Engineer: What surface does this antibody Fv cover on its target, a MarR-family DNA-binding transcriptional regulator from Paenibacillus?

The target: MDLLDNIAVLIHDAKLDIAMHMTKSLAPYDITPEQAFIIVLLNERDGLSQGEIAFALRKDKSSITRMIVSLETKGIMHRITNSYDRRYFKVSLTDKGKSLATNVIPCISGTIDVLETGFSLEEMNELRRLLIKMRDNMRK

The starting Fv: VH: QVQLVQSGAEVKKPGASVKVSCKAFGYTFTNYAIHWVRQAPGQGLEWVGWIYPKSGATNYAQKFQGRVTMTRDTSISTAYMELSRLRSDDTAVYYCARFSFFFLAFNIWGQGTMVTVSS VL: DIQMTQSPSSVSASVGDRVTIACRASESVSKYLNWYQQRPGKAPQLLIYAAEFLHSGVPSRFSGSGSGTDFTLTINSLQPEDFATYYCQQGYNPPPTFGGGTKLEIK

Predicted complex (target, then binder):
Amino acid sequence: MDLLDNIAVLIHDAKLDIAMHMTKSLAPYDITPEQAFIIVLLNERDGLSQGEIAFALRKDKSSITRMIVSLETKGIMHRITNSYDRRYFKVSLTDKGKSLATNVIPCISGTIDVLETGFSLEEMNELRRLLIKMRDNMRK
Amino acid sequence: QVQLVQSGAEVKKPGASVKVSCKAFGYTFTNYAIHWVRQAPGQGLEWVGWIYPKSGATNYAQKFQGRVTMTRDTSISTAYMELSRLRSDDTAVYYCARFSFFFLAFNIWGQGTMVTVSS
Amino acid sequence: DIQMTQSPSSVSASVGDRVTIACRASESVSKYLNWYQQRPGKAPQLLIYAAEFLHSGVPSRFSGSGSGTDFTLTINSLQPEDFATYYCQQGYNPPPTFGGGTKLEIK
Repeated sequence: MDLLDNIAVLIHDAKLDIAMHMTKSLAPYDITPEQAFIIVLLNERDGLSQGEIAFALRKDKSSITRMIVSLETKGIMHRITNSYDRRYFKVSLTDKGKSLATNVIPCISGTIDVLETGFSLEEMNELRRLLIKMRDNMRK
Repeated sequence: QVQLVQSGAEVKKPGASVKVSCKAFGYTFTNYAIHWVRQAPGQGLEWVGWIYPKSGATNYAQKFQGRVTMTRDTSISTAYMELSRLRSDDTAVYYCARFSFFFLAFNIWGQGTMVTVSS
Repeated sequence: DIQMTQSPSSVSASVGDRVTIACRASESVSKYLNWYQQRPGKAPQLLIYAAEFLHSGVPSRFSGSGSGTDFTLTINSLQPEDFATYYCQQGYNPPPTFGGGTKLEIK
């Protein structure tokens, strides 16, 4: 059996190549694709808890905390807490972070444009249907 | 001030078609799927399908396959749902709604378009 | 398709009351369960996502809980504006499907 001639390997390789393209596109801004998704999320809806961010990005809270700390160190976001109720804090973009979001969004959409090059609408619709079917098989 | 604004009410005869529009304001139209959900008088919500405005990709509920066509015009940030061969049980309010990939929920809804199918 | 069953279909309650609405999925939807509020003559509005998180601007008297197949929406200390129809919706497996709704009426 040729492992590299397997649909699962092809999907894995495509995912890696998409991530590499996005990383290269984001390099001028000194952020990773995962950090970029946090920036885009907060640009859409600011003041989210770690739990809300973890849900939105489908990642565990400890990974989200580490990325928030890294982005806070870079001045891109900060935590807002109530000094009388330290159990609650929200994460918000700084002005630097809001400005950065306007550059990051085109990088993400540009990677998607490259990914879809040369496909017809019918091909993209069929691909989407088939990927959803595979996902549904894995959830049963 | 993110919002979706839909075209006005329509009255149609059985066998005709209707095309409902949904114009997006206050966000980048191409970044979010637009779903269509209908509600017959006194009834619950029924999903019709979605369109992804960037690519034009669509997905329709099986019940509507062959009768519904969803399109968009990205130059005016507008999505459309066309339903053909109308029957009286297609009488409903038709909503467009923006789906958030981050929250996996319909976070913005249009005001609805009443479509009445009567002889 | 994943079927969503709401109960009760209607509830009569007074301002200040606590009300609990149930939603059951025909198979596990994990935490991908949303609640919508629909006031008479208006479009639905997102109330709660991921079973428990309040959407922007939703009062803290609303809360959600559950995972898997069984979910609840709780409204503490009902206000006049809370008299509406409430829908659950799963976002776990396409197509998205809605519960039949629960109409909350003033007693």

Analyst: A mostly helical one, where hydrophobic Leu41, Phe55 and Ala56 lie among charged side chains, plus a largely polar stretch from Asn125 to Arg139. Binder residues carry VH or VL, unprefixed residues are the target's, and numbering is sequential along each chain. All structures and outcomes here are computed, not measured.

Engineer: VH Phe103, in CDR-H3, rests against Leu41, Arg45 and Leu48. Would VH Phe103Leu be a step backward?

Analyst: Yes, predicted binding worsens sharply. No reliable pose emerges, so the new contacts are unknown. The starting interface may depend on the ring's larger surface.

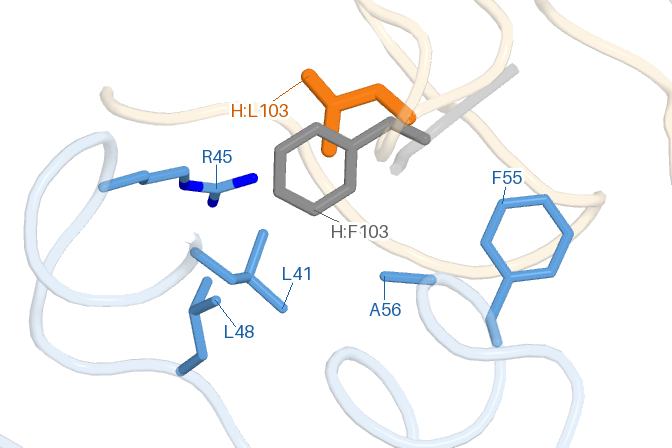
VH Phe103Leu with Leu41, Arg45 and Leu48, showing the old side chain in gray, the new in orange and target residues in blue. Dashes in these pictures mark polar contacts in a single prediction; the text goes by what most predictions agree on, which may be fewer bonds.

Engineer: VH Tyr52 in CDR-H2 grazes Arg128, while VL Asn93 in CDR-L3 brushes Arg135, Asp136 and Arg139. Should VH Tyr52Ile + VL Asn93Arg go into the affinity-maturation round?

Analyst: Yes; the pair seems to boost modelled binding and becomes the baseline. VH Ile52 has no stable contact, but VL Arg93 lies against Arg139 and Lys140. VL Pro94 shifts from Arg135 to Asp136, and CDR-H2 loses contacts with Asn125 and Arg128. Arginine's reach may help, though neither change is isolated.

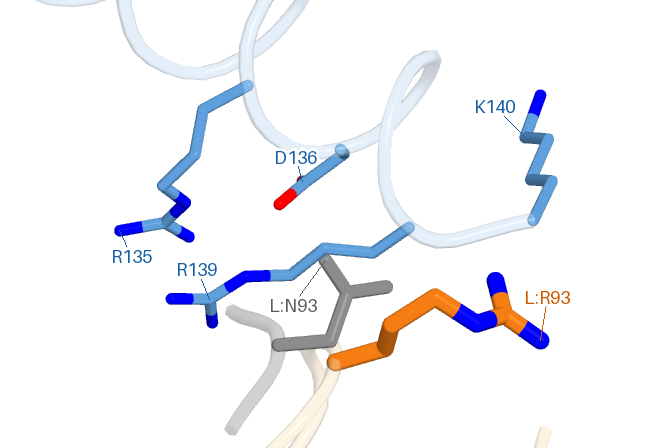
VL Asn93Arg with Arg135, Asp136, Arg139 and Lys140.

Engineer: VL Pro94 now sits against Asp136. Does VL Pro94Gln enhance binding?

Analyst: Yes, it is predicted to, and it joins the baseline. The glutamine meets Ile132, its backbone hydrogen-bonds to Asp136, and VL Arg93 also gains Asp136. Replacing proline frees a backbone NH, which plausibly explains the gain.

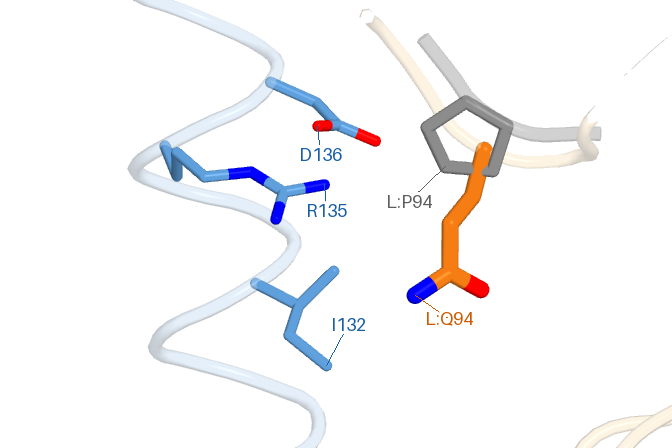
VL Pro94Gln with Ile132, Arg135 and Asp136.

Engineer: VL Tyr32 in CDR-L1 skims Arg139, framework VL Tyr49 hydrogen-bonds to Glu52 and touches Phe55, and VL Phe53 in CDR-L2 covers Gly51 and Glu52. Would VL Tyr32Gly + VL Tyr49Ala + VL Phe53Asn set the binder back?

Analyst: Yes, computed binding falls steeply. Of the three, only VL Asn53 holds a contact, with Glu52, and VH Leu104 loses Arg58. Stripping three rings probably uncovers the helix around Phe55, though their individual shares are unknown.

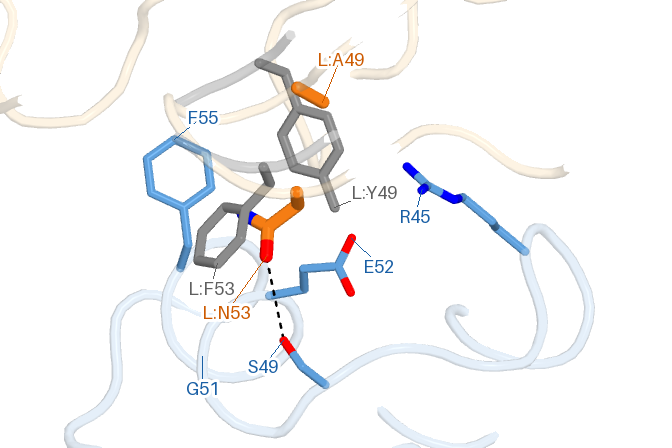
VL Tyr49Ala + VL Phe53Asn with Gly51, Glu52 and Phe55.

Engineer: VL Tyr92 in CDR-L3 leans on Arg139 and hydrogen-bonds to it through the backbone. Should VL Tyr92Lys go forward?

Analyst: No; it is expected to undermine binding. Lysine keeps both contacts and adds a hydrogen bond to Arg139's backbone, so the contacts alone don't explain the loss. A positive charge may suit that arginine less than a ring does.

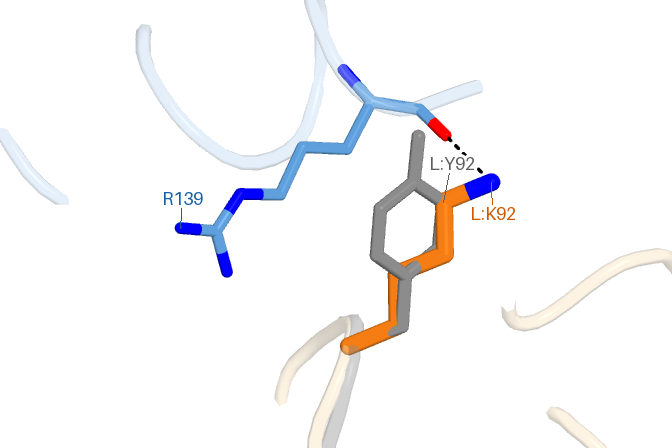
VL Tyr92Lys with Arg139.

Engineer: VL Ala50 in CDR-L2 touches Phe55, and VL Arg93 lies along Asp136 and Arg139. Does VL Ala50Lys + VL Arg93Leu enhance binding?

Analyst: No, it greatly reduces predicted binding. The pose changes, leaving VL Lys50 without a stable partner and VL Leu93 against Asn125 and Arg128. Lysine may fit poorly beside Phe55, or losing arginine may release CDR-L3.

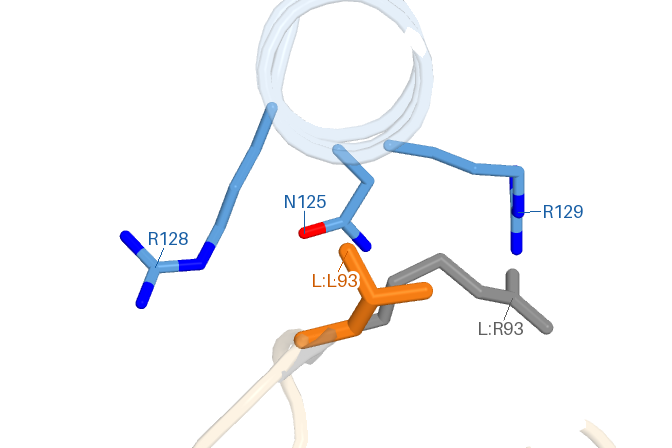
VL Arg93Leu with Asn125, Arg128 and Arg129, the old binder laid onto the new pose.

Engineer: VH Ala33 in CDR-H1 has no lasting contact, VH Phe101 in CDR-H3 meets Arg58 through packing and a backbone hydrogen bond, and VL Gln94 holds Ile132 and Asp136. Would VH Ala33Ser + VH Phe101Ser + VL Gln94Glu be a step backward?

Analyst: No, the prediction is more like standing still, so the baseline stays. Neither serine engages the target, and VL Glu94 keeps only the backbone bond to Asp136. The VH Phe101 contact with Arg58 appears dispensable.

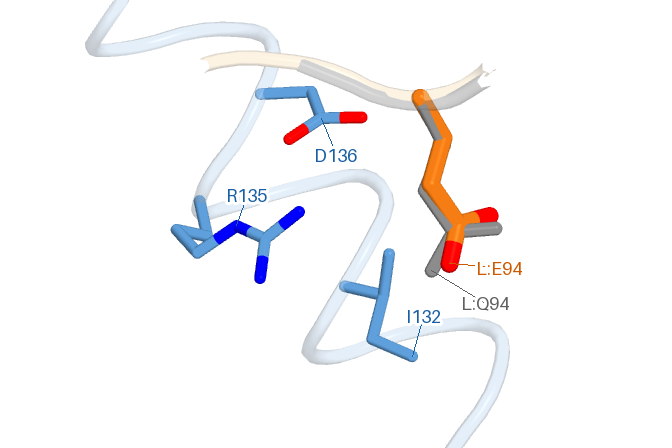
VL Gln94Glu with Ile132, Arg135 and Asp136.

Engineer: Should VL Gln94Glu alone, at that same Ile132 and Asp136 contact, enter the maturation round?

Analyst: Optional; modelled binding seems unaffected, and glutamine stays. Glutamate preserves both contacts, probably because it is similar in size and the hydrogen bond uses the backbone.

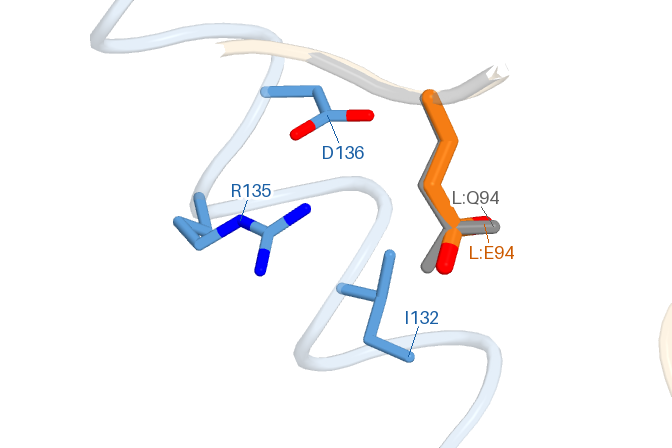
VL Gln94Glu alone with Ile132, Arg135 and Asp136.

Engineer: VH Phe102 in CDR-H3 nestles among Val40, Leu41, Ala56 and Leu57, VL Ser56 in CDR-L2 touches Arg45, and VL Arg93 meets Asp136 and Arg139. Does VH Phe102Thr + VL Ser56Thr + VL Arg93Tyr improve binding?

Analyst: No, computed binding is far weaker. VH Thr102 retains only Leu41, VL Thr56 grazes Arg45, and CDR-H3 loses contacts with Arg58, although VL Tyr93 adds hydrogen bonds to the backbones of Arg139 and Lys140. An underfilled hydrophobic patch is a likely but unisolated cause.

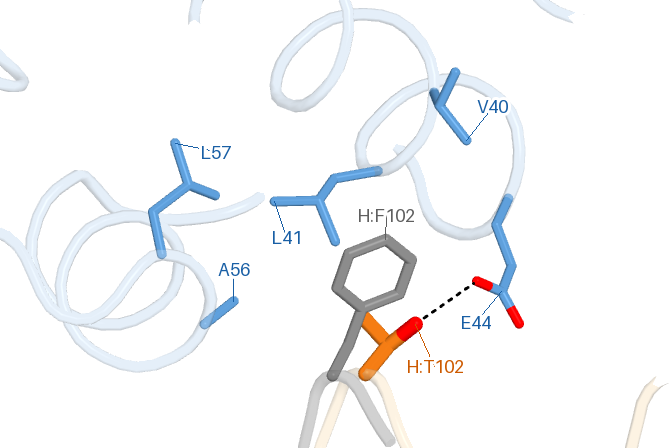
VH Phe102Thr with Val40, Leu41, Ala56 and Leu57.

Engineer: VH Gly56 in CDR-H2 just reaches Asn125, and VL Ser56 rests on Arg45. Would VH Gly56Gln + VL Ser56Asp lose ground?

Analyst: No, predicted binding stands still, as does the baseline. VH Gln56 only brushes Leu121 and Asn125, VL Asp56 touches Arg45 without a salt bridge, and VH Phe102 loses Leu57. Neither change seems to add a firm interaction.

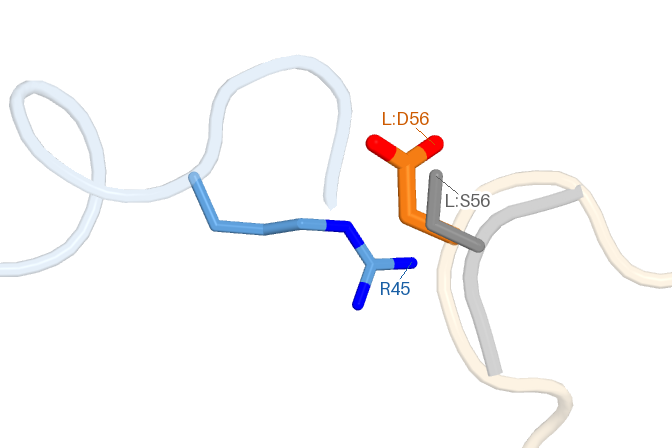
VL Ser56Asp with Arg45.

Engineer: VH Ser100 and VH Ala105 in CDR-H3 lack stable contacts, and VL His55 in CDR-L2 skims Arg45. Should VH Ser100Phe + VH Ala105Met + VL His55Glu go into the round?

Analyst: Yes; together they are expected to boost binding, and all three join the baseline. VH Phe100 covers Leu41, Glu44 and Arg45, VH Met105 grazes Arg45, and VL Glu55 forms a salt bridge with it. VH Phe103 gains Glu52, Phe55 and Ala56, while VH Phe101 loses Arg58 and VH Phe102 loses Leu57. Added burial and charge pairing may both contribute.

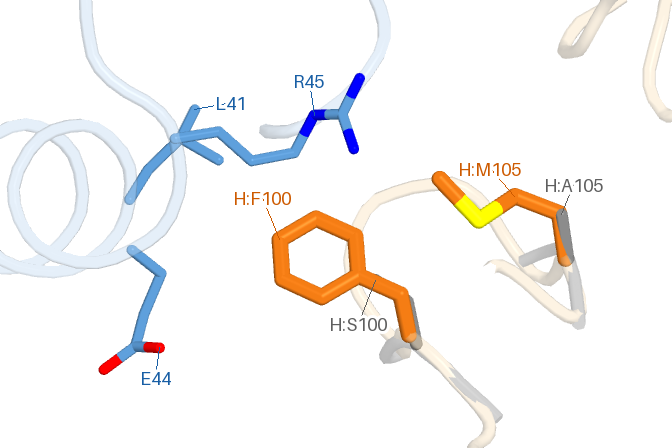
VH Ser100Phe + VH Ala105Met with Leu41, Glu44 and Arg45.

Engineer: VH Ala57 in CDR-H2 sits against Asn125. Does VH Ala57Leu enhance binding?

Analyst: No, it reduces modelled binding. Leucine keeps Asn125 and adds Arg128, so lost contact is no explanation. Hydrophobic bulk may be unwelcome between these polar residues.

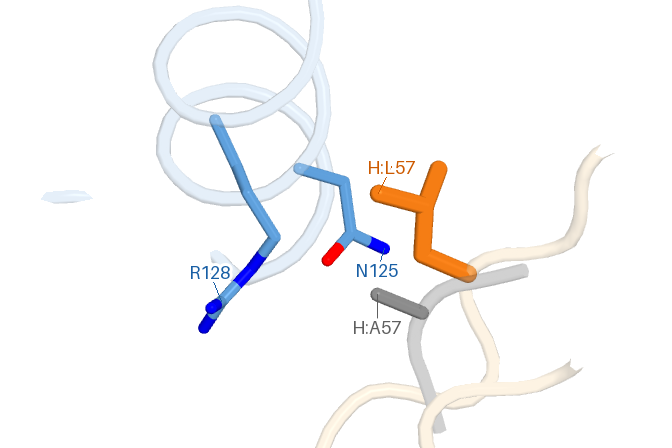
VH Ala57Leu with Asn125 and Arg128.

Engineer: VL Gln94 still holds Ile132 and Asp136. Would VL Gln94Glu be a step backward on this baseline?

Analyst: No, predicted binding holds level, and glutamine stays. Both contacts persist, again suggesting that the side-chain amide matters little.

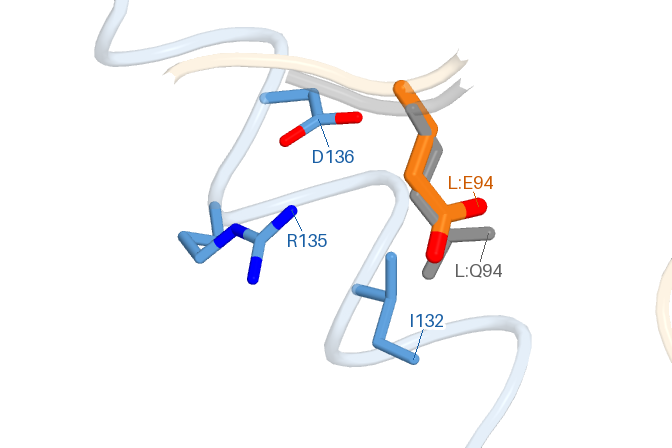
VL Gln94Glu beside Ile132, Arg135 and Asp136.

Engineer: With VH Ala57 on Asn125 and VL Tyr92 on Arg139, should VH Ala57Ser + VL Tyr92Arg be carried forward?

Analyst: No; the pair seems to undermine computed binding. VH Ser57 hardly reaches Asn125. VL Arg92 keeps its contacts and adds a hydrogen bond, but puts positive charge near Arg139. Repulsion would fit the earlier lysine candidate, though either change could be responsible.

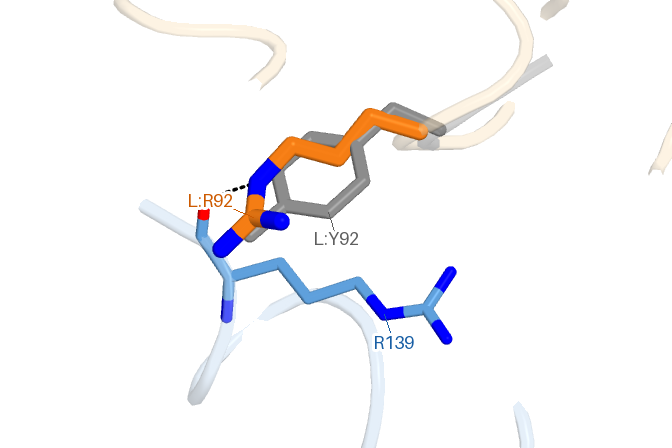
VL Tyr92Arg with Arg139.

Engineer: VH Phe103 now lies on Glu52, Phe55 and Ala56. Does VH Phe103Leu enhance binding here?

Analyst: No, predicted binding is essentially unaltered, and phenylalanine stays. Leucine touches Arg45 and VH Leu104 picks up Phe55, while VL Tyr49 loses Arg45 and VH Phe102 loses Ala56. The contacts acquired since the start may cushion this previously damaging change.

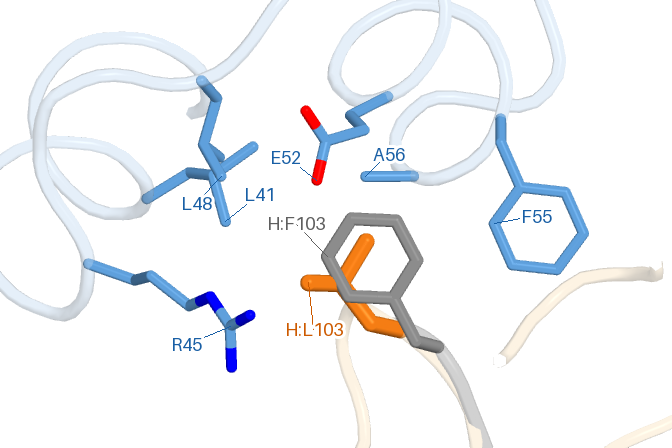
VH Phe103Leu with Arg45, Glu52, Phe55 and Ala56.

Engineer: VH Phe102 contacts Leu41 and Ala56. Would VH Phe102Ile be a setback?

Analyst: No, modelled binding is about level, and the baseline stands. Isoleucine meets Phe37 and Ala56, and VH Ser55 gains a hydrogen bond to Asn125. A sizeable hydrophobic side chain may suffice here.

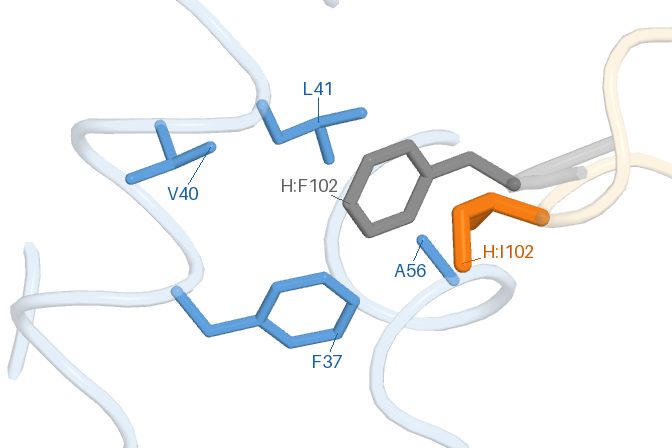
VH Phe102Ile with Phe37, Val40, Leu41 and Ala56.

Engineer: Which candidate is best overall?

Analyst: The one carrying VH Tyr52Ile + VH Ser100Phe + VH Ala105Met + VL His55Glu + VL Asn93Arg + VL Pro94Gln. It is predicted to bind far better than the start, with a confidently modelled interface.

Its sequence: VH: QVQLVQSGAEVKKPGASVKVSCKAFGYTFTNYAIHWVRQAPGQGLEWVGWIIPKSGATNYAQKFQGRVTMTRDTSISTAYMELSRLRSDDTAVYYCARFFFFFLMFNIWGQGTMVTVSS VL: DIQMTQSPSSVSASVGDRVTIACRASESVSKYLNWYQQRPGKAPQLLIYAAEFLESGVPSRFSGSGSGTDFTLTINSLQPEDFATYYCQQGYRQPPTFGGGTKLEIK

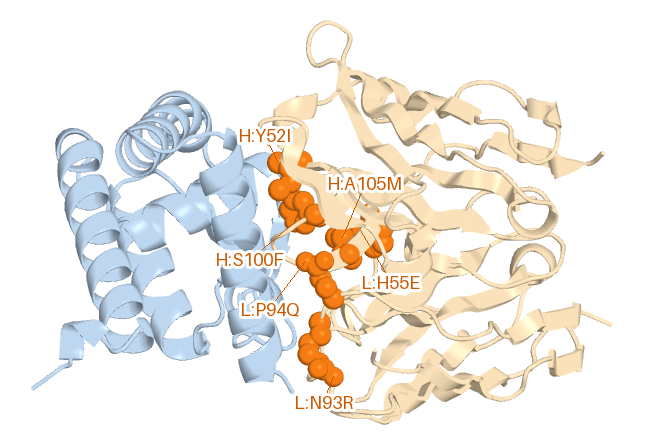
The final complex, with the target pale blue, the binder pale orange and the changed side chains as orange spheres.

Engineer: What does this target want from a binder?

Analyst: The predictions favor large hydrophobic side chains at VH 100, 102 and 103, covering Leu41, Phe55 and Ala56. In the final setting, either VH Ile102 or VH Leu103 is tolerated. Around them, they favor VL Glu55 opposite Arg45, aromatics at VL 32, 49 and 53, and a small VL 50 beside Phe55, although these preferences come from grouped changes. Along Ile132 to Lys140, they favor VL Tyr92, VL Arg93, and glutamine or glutamate at VL 94, whose backbone bonds to Asp136. They argue against positive charge at VL 92, hydrophobic bulk at VH 57, and removing several aromatic rings together.